# Tuning an antibody against ribosomal protein uL18

The target is large ribosomal subunit protein uL18 from an unclassified Candidatus Saccharibacteria bacterium, possibly just one domain of it.

Target sequence: MSVTSRLARTKQQIRGDGNRPRLSVTISNAHVYAQIIDDRVGHTLVFSSSSAAGVTGSMSEKAQWVGSDIAQKAREADVARVIFDRRSRKFHGRVAAFAQAAREHGLEF

The site is rich in charged residues. It spans a helical stretch from Asp69 to Ala77, the loop from Asp78 to Arg81, and nearby patches around Arg20, Leu45 and His105.

The binder is an antibody Fv, numbered sequentially along each chain. Its residues carry a VH or VL label, and unlabelled residues belong to the target.

Starting design: VH: EVQLVESGGGLVQPGGSLRLSCAASGLKVEEGGMRWVRQAPGKGLEWVSLIEVDGTTDYADSVKGRFIISRHNSKNILYLQMNSLRAEDTAVYFCARPDLKTKKSVWGQGTAVTVSA VL: DIQLTQSPSFLSASVGDRVTITCRASQGITTVLAWYQQKPGRAPKLLIYAASRLQSGVPSRFSGSGSGTVFTLTISSLQPEDFATYYCQQKKKFPYTFGQGTKLEIK

Predicted structure:
């Protein structure tokens, strides 16, 4: 196996100094939360919460809303490019809805 | 109080160079995105460039290859190096920091650049 | 590049009037659009981001709507201090283009 040279080249060809902010999503039983974090200093650049915003509906709808919200806040704050924290987790329906909405609203990851 | 103050504008001949400075106080230039926006006399706003937290830069097509945005973190200054200047680069140049957490976006007062023979 | 076209380019209205300014994008930008107010000799001020979200400290008489390619800024009851030029800006795709502006004059 070595698909790795092509994949590695593709994933590494772009970034500025390599301190790209991290997009993290947290899903509870009732709400969805997201942050974009500058790991260099542990600083949250933008955040979104379906709880804080009073968003109602299904968990997939909350995930879509939070994905849209975090992406638009990021773009307004001049954050276009992030690393999505996908650690061994599979894309289930809620995470997929979040990611799709975020990409749809201009966030690149 | 958060403040941005631009300087370095002036009169320059076509083909010349200028470096604009944006001195920041009450914020650190490397902890958020920073941008330059310009406005030609009597005209509308034109986005020029930005620098992201990780140092990634983007430019308007009209200035790409001629302008370089940068920052000096310890001096807390944002720069715009302008090379190969043209008459259409004549404008007031504003630096800005978007900040959705506070009650206002922070913009400087602008510095004027005139490119004329 | 995504072109933004504002209409009207010039608008004259009286204090108390409801005013609507339209921004049309040459491509879909979902809701990633901002509105700015600029008074003569001053830097622009952000009013609305994400098409409809009011920036902190902006009076509630300002509102925004729209999605895709057509967006509006509305001032529900025009005040004397609202005399300014208004710009839309898309931030969906580089370069982050502005509309040409709408100059609002108070009668």
């Amino acid at each position: 196996m070595s698909v790795t040279s092509r994949l590695a080249r593709t994933k590494q060809q772009i970034r500025g100094d390599g301190n790209r902010p991290r997009l993290s999503v947290t899903i509870s039983n009732a709400h969805v939360y997201a942050q974009i974090i500058d790991d260099r200093v542990g600083h949250t650049l933008v955040f979104s919460s379906s709880s804080a915003a009073g968003v109602t509906g299904s968990m997939s709808e909350k995930a879509q809303w939070v994905g849209s919200d975090i992406a638009q806040k990021a773009r307004e704050a001049d954050v276009a490019r992030v690393i999505f924290d996908r650690r061994s987790r599979k894309f289930h329906g809620r995470v997929a809805a979040f990611a799709q909405a975020a990409r749809e609203h201009g966030l690149e990851f | 109080e958060v403040q941005l103050v631009e300087s370095g504008g002036g009169l320059v001949q076509p083909g010349g160079s200028l470096r604009l400075s944006c001195a920041a106080s009450g914020l650190k230039v490397e902890e958020g995105g920073m941008r330059w926006v310009r406005q030609a006399p009597g005209k509308g706003l034109e986005w020029v460039s930005l620098i992201e937290v990780d140092g990634t830069t983007d430019y308007a097509d009209s200035v790409k290859g001629r302008f370089i945005i940068s920052r000096h973190n310890s001096k807390n200054i944002l720069y715009l190096q302008m090379n190969s200047l043209r008459a259409e680069d004549t404008a007031v140049y504003f630096c800005a920091r978007p900040d959705l957490k506070t009650k206002k976006s922070v913009w400087g007062q602008g510095t004027a650049v005139t490119v004329s023979a | 590049d995504i072109q933004l076209t504002q209409s009207p380019s010039f608008l004259s209205a009286s204090v108390g009037d409801r005013v609507t300014i339209t921004c049309r994008a040459s491509q879909g930008i979902t809701t990633v659009l901002a509105w700015y107010q600029q008074k003569p000799g001053r830097a622009p001020k952000l009013l609305i981001y994400a098409a409809s979200r009011l920036q902190s400290g902006v009076p509630s008489r300002f509102s925004g709507s729209g999605s895709g390619t057509v967006f509006t800024l509305t001032i529900s009851s025009l005040q004397p201090e609202d005399f300014a030029t208004y710009y839309c800006q898309q931030k969906k795709k580089f370069p982050y283009t502005f509309g040409q502006g709408t100059k609002l004059e108070i009668k």

All structures and binding effects here are computed predictions, not experimental measurements. Each mutant is made from the running best and compared with it.

## 1. VH proline 98 to lysine

The predicted effect of VH proline 98 to lysine is positive. In CDR-H3, the proline rests against Glu76, Ala77 and Asp78. Lysine keeps touching Glu76 and Ala77, and its positive charge plausibly suits this acidic patch. The mutant becomes the running best.

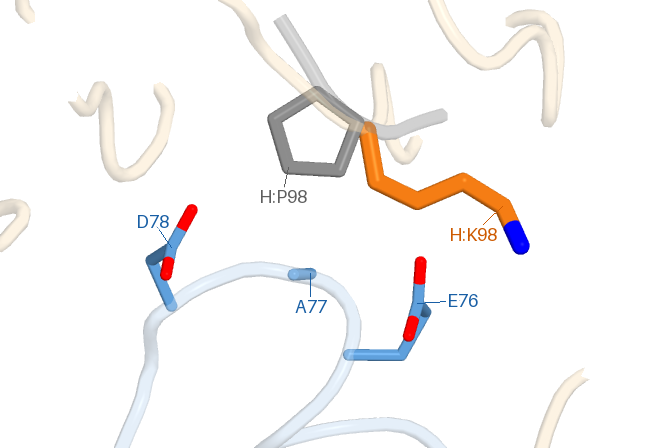
VH Pro98 to Lys beside Glu76, Ala77 and Asp78, with the old side chain gray, the new one orange and target residues blue. Throughout, dashed lines are the polar contacts of just the one model drawn; the text goes by what most predictions agree on, which may be fewer bonds.

## 2. VL lysine 91 to asparagine

VL lysine 91 to asparagine has a strongly negative predicted effect. This CDR-L3 lysine lies against Glu76 and forms a salt bridge with Asp78. Asparagine can hydrogen-bond to Glu76 but has no charge to offer Asp78, a likely reason for the drop. Lysine stays.

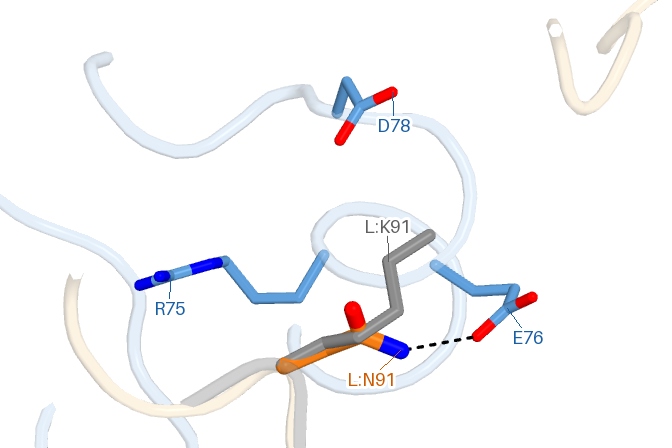
VL Lys91 to Asn near Arg75, Glu76 and Asp78.

## 3. VL threonine 30 to isoleucine

For VL threonine 30 to isoleucine, the predicted effect is strongly negative. The CDR-L1 threonine touches His105, and isoleucine reaches Glu104 as well. However, VL Lys92 loses its hydrogen bond to the Glu104 backbone, and VL Val32 leaves Arg75. A larger, greasier side chain may fit this polar spot poorly, and it is dropped.

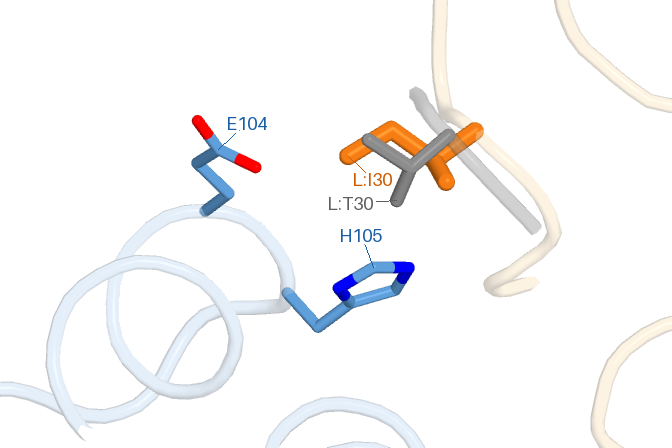
VL Thr30 to Ile beside Glu104 and His105.

## 4. VL tyrosine 49 to tryptophan

Changing VL tyrosine 49 to tryptophan is predicted to be neutral. This framework tyrosine leans on Glu76, and the larger ring also covers Gln72 and Lys73. The extra coverage brings no net gain, so tyrosine remains.

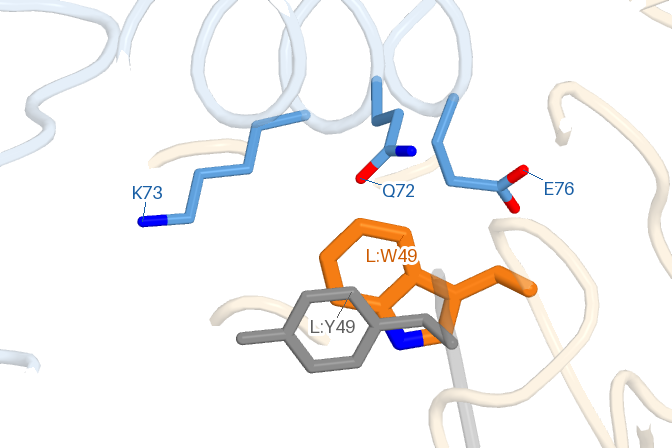
VL Tyr49 to Trp with Gln72, Lys73 and Glu76.

## 5. VL arginine 53 to lysine

VL arginine 53 to lysine makes little predicted difference. Either residue forms a salt bridge from CDR-L2 to Asp69, and lysine avoids the arginine's close approach to the similarly charged Lys73. Both seem adequate, and the running best is unchanged.

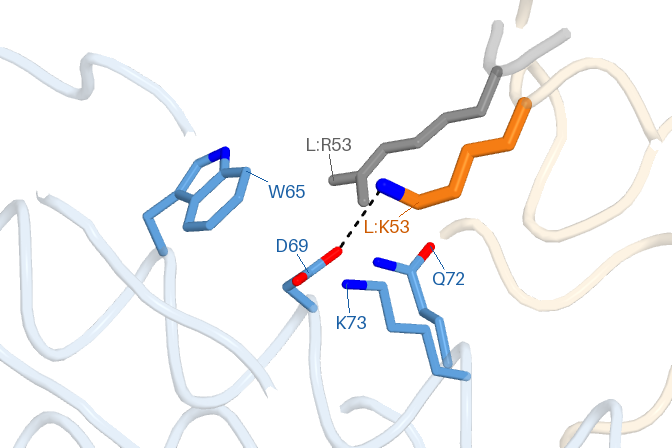
VL Arg53 to Lys near Trp65, Asp69, Gln72 and Lys73.

## 6. VH aspartate 58 to serine

With VH aspartate 58 to serine, the predicted effect is positive. The CDR-H2 aspartate forms a salt bridge with Arg81, which serine only grazes. The contacts do not explain the gain, though VH Glu52 also pairs with Arg81 and may make the aspartate dispensable. Serine joins the running best.

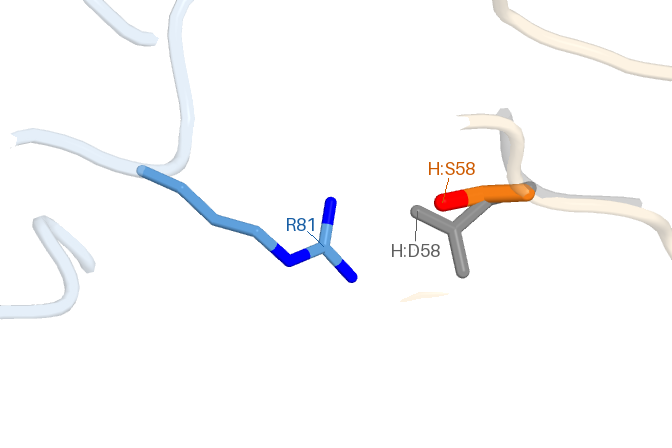
VH Asp58 to Ser beside Arg81.

## 7. VL threonine 30 to isoleucine

VL threonine 30 to isoleucine, now alongside VH Ser58, again has a strongly negative predicted effect. Isoleucine adds Glu104 to the His105 contact as before, but this time VL Lys91 stops resting on Arg75 and VL Phe94 leaves Ala80. Since the losses differ between backgrounds, poor local fit is a likelier cause than any single broken contact. Threonine stays.

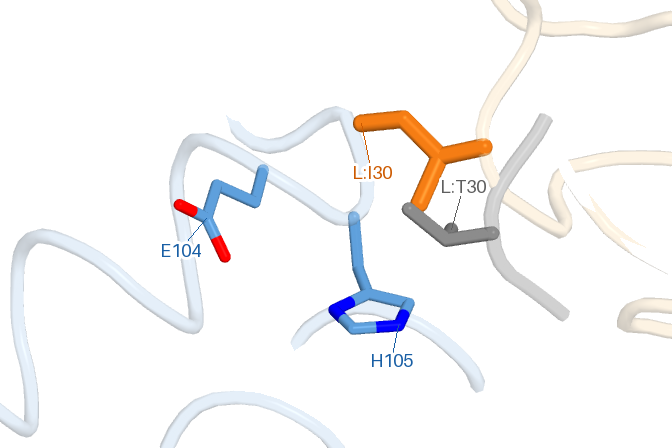
VL Thr30 to Ile next to Glu104 and His105.

## 8. VL lysine 92 to asparagine

The predicted effect of VL lysine 92 to asparagine is neutral. Both residues hydrogen-bond to Arg75 through their own backbone, and both bond to the backbone of Glu104. Charge appears unnecessary at this CDR-L3 position, but the mutation offers no advantage and is set aside.

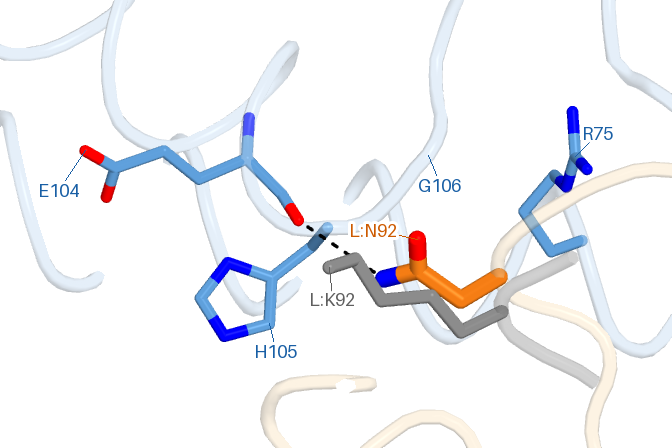
VL Lys92 to Asn with Arg75, Glu104, His105 and Gly106.

## 9. VH serine 58 to asparagine

Replacing VH serine 58 with asparagine gives a strongly negative predicted effect. The light touch on Arg81 gives way to no stable target contact, and VH Thr56 loses its hydrogen bond to Arg20. Aspartate and asparagine are similar in size and both trail serine, suggesting that a small residue fits best. Serine is retained.

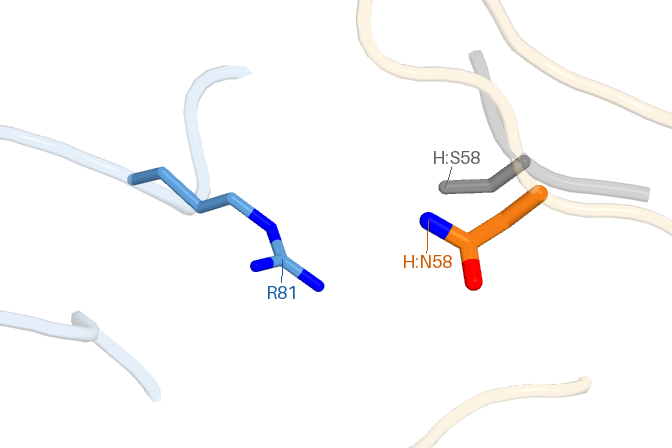
VH Ser58 to Asn near Arg81.

## 10. VL lysine 91 to leucine

VL lysine 91 to leucine has a negative predicted effect. Leucine makes a main-chain hydrogen bond to Arg75, but loses the lysine's bonds to the Arg75 and Glu76 backbone and its salt bridge with Asp78. As with asparagine, the missing charged tip is the probable cause, and lysine stays.

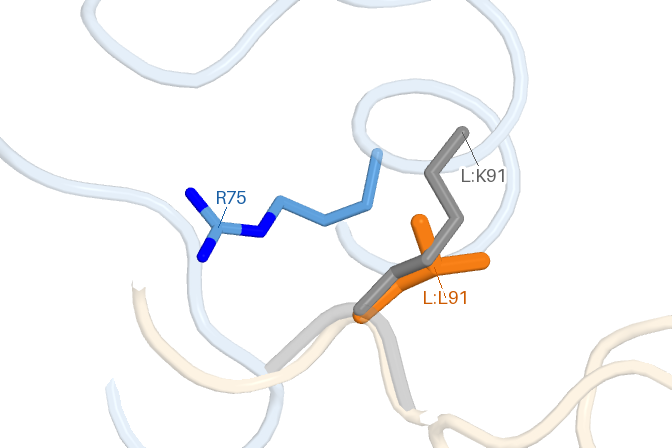
VL Lys91 to Leu beside Arg75, with the old binder laid onto the new pose.

## 11. VL threonine 31 to serine

For VL threonine 31 to serine, the prediction is essentially unchanged. The CDR-L1 threonine hydrogen-bonds to Gln72, whereas serine only brushes Gln72 and His105. That bond seems to contribute little, though the running best keeps it.

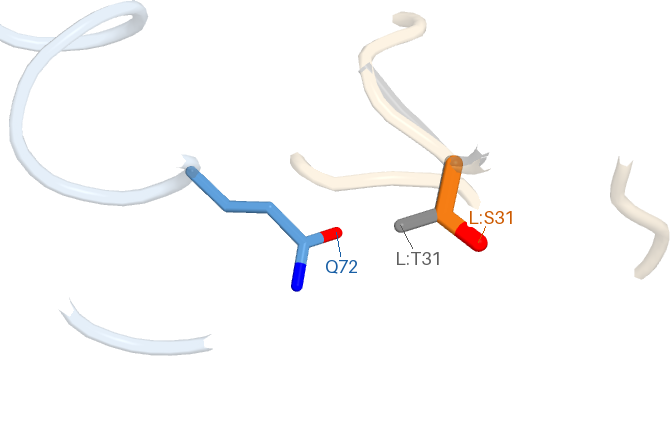
VL Thr31 to Ser near Gln72, with the old binder laid onto the new pose.

## 12. VH leucine 100 to valine

Shortening VH leucine 100 to valine is neutral in the prediction. Both CDR-H3 side chains make a hydrophobic contact with Leu45, which apparently tolerates either size. Leucine remains.

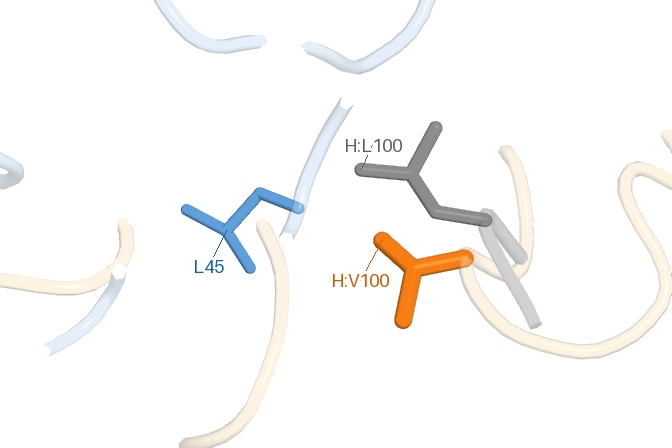
VH Leu100 to Val against Leu45, with the old binder laid onto the new pose.

## 13. VL phenylalanine 94 to leucine

The predicted effect of VL phenylalanine 94 to leucine is strongly negative. The CDR-L3 ring sits against Ala80, while leucine merely skims Gln12 and Arg81. VH Glu52 also stops resting on Ala80. The broad ring probably fills space that leucine cannot, so phenylalanine is kept.

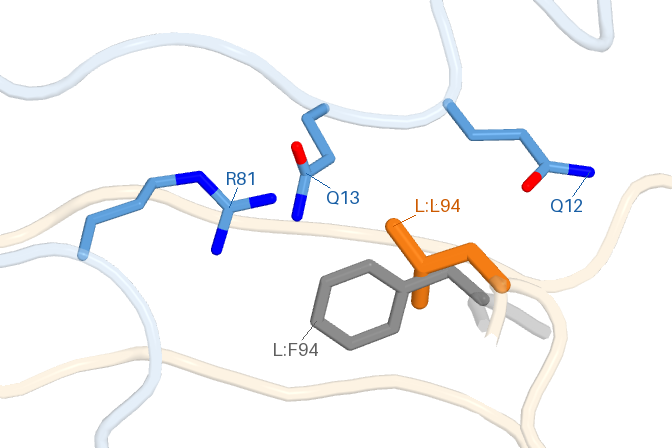
VL Phe94 to Leu with Gln12, Gln13 and Arg81, the old binder laid onto the new pose.

## 14. VH serine 105 to aspartate

VH serine 105 to aspartate has a positive predicted effect. The CDR-H3 serine has no lasting target contact, and aspartate lands near Glu76, a like-charge pairing that does not explain the gain. The benefit may be indirect, since VL Lys92 now touches Gly106 and VL Phe94 reaches Arg81. This mutant becomes the running best.

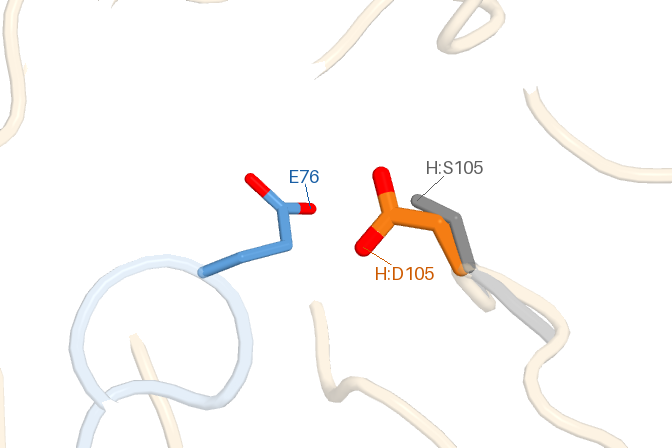
VH Ser105 to Asp near Glu76.

## 15. VL tyrosine 96 to arginine

Swapping VL tyrosine 96 for arginine has a neutral predicted effect. The CDR-L3 tyrosine lies against Arg75 and hydrogen-bonds to it. Arginine bonds to the Arg75 backbone and forms a salt bridge with Asp78, but brings positive charge close to Arg75 and accompanies a reshuffling of VL Lys91's contacts. These changes may cancel, and tyrosine stays.

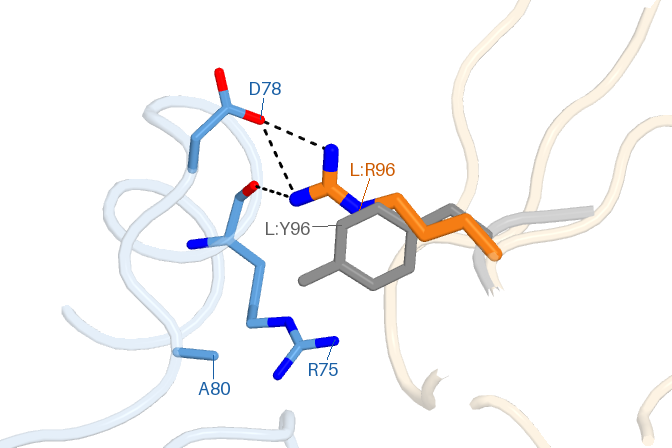
VL Tyr96 to Arg with Arg75, Asp78 and Ala80.

## 16. VL alanine 50 to asparagine

With VL alanine 50 to asparagine, the predicted effect is strongly negative. The CDR-L2 alanine nestles against Gln72. Asparagine keeps that contact and adds a hydrogen bond to the Gln72 backbone, yet VL Lys91 no longer rests on Arg75. Extra bulk against the helix may outweigh the new bond, so alanine is retained.

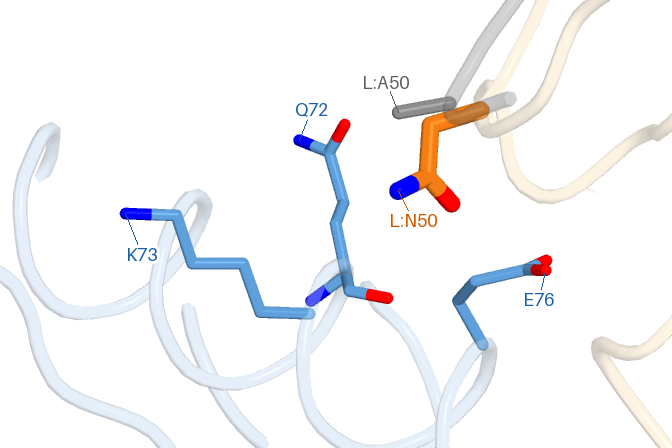
VL Ala50 to Asn beside Gln72, Lys73 and Glu76.

## 17. VH lysine 98 to histidine

VH lysine 98 to histidine gives a negative predicted effect. In the running best, lysine touches Ala77 and forms a salt bridge with Glu76. Histidine touches both but replaces the salt bridge with a hydrogen bond. Proline and the mostly uncharged histidine both trail lysine, which points to a preference for positive charge. Lysine stays.

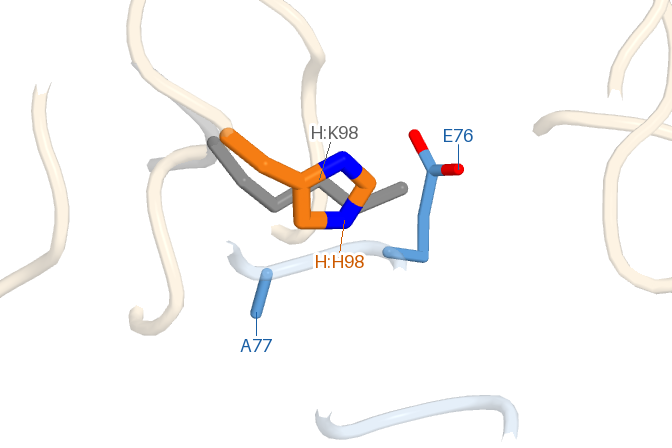
VH Lys98 to His near Glu76 and Ala77, with the old binder laid onto the new pose.

## The final design

The best design is mutant 14, carrying VH Lys98, Ser58 and Asp105. It is predicted to be far better than the start, with a confidently modelled interface in which VH Ser58 hydrogen-bonds to Arg81.

Final sequence: VH: EVQLVESGGGLVQPGGSLRLSCAASGLKVEEGGMRWVRQAPGKGLEWVSLIEVDGTTSYADSVKGRFIISRHNSKNILYLQMNSLRAEDTAVYFCARKDLKTKKDVWGQGTAVTVSA VL: DIQLTQSPSFLSASVGDRVTITCRASQGITTVLAWYQQKPGRAPKLLIYAASRLQSGVPSRFSGSGSGTVFTLTISSLQPEDFATYYCQQKKKFPYTFGQGTKLEIK

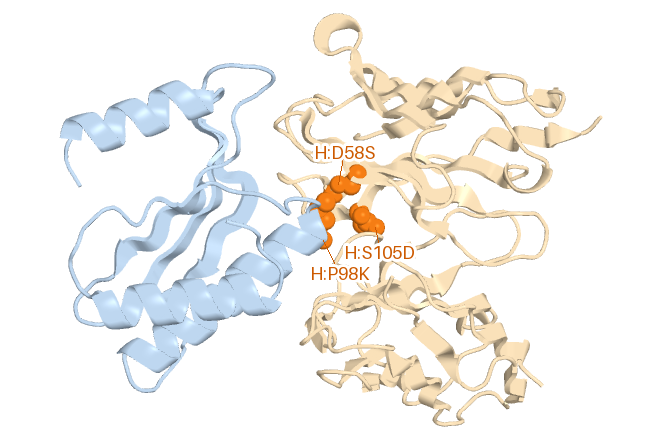
The final complex, with the target pale blue, the binder pale orange and side chains that differ from the start as orange spheres.

## What this target wants from a binder

The predictions favor positive charge facing Glu76 and Asp78, supplied by VH Lys98 and VL Lys91. They also favor an aromatic ring at VL 94 against Ala80, and compact residues at VL 30 by His105, VL 50 by Gln72 and VH 58 by Arg81. Aspartate is preferred to serine at VH 105, for unclear reasons.

Salt bridges from VH Arg35 to Asp78, VH Glu52 to Arg81 and VH Asp54 to Arg20 also support the modelled interface, although no mutant tests them. VL 31, 49, 53, 92 and 96 and VH 100 each tolerate the one substitution tried.

The predictions argue against removing the charge from either key lysine, giving up the VL Phe94 ring, or enlarging the compact positions, even when the bigger side chain adds a contact or a hydrogen bond.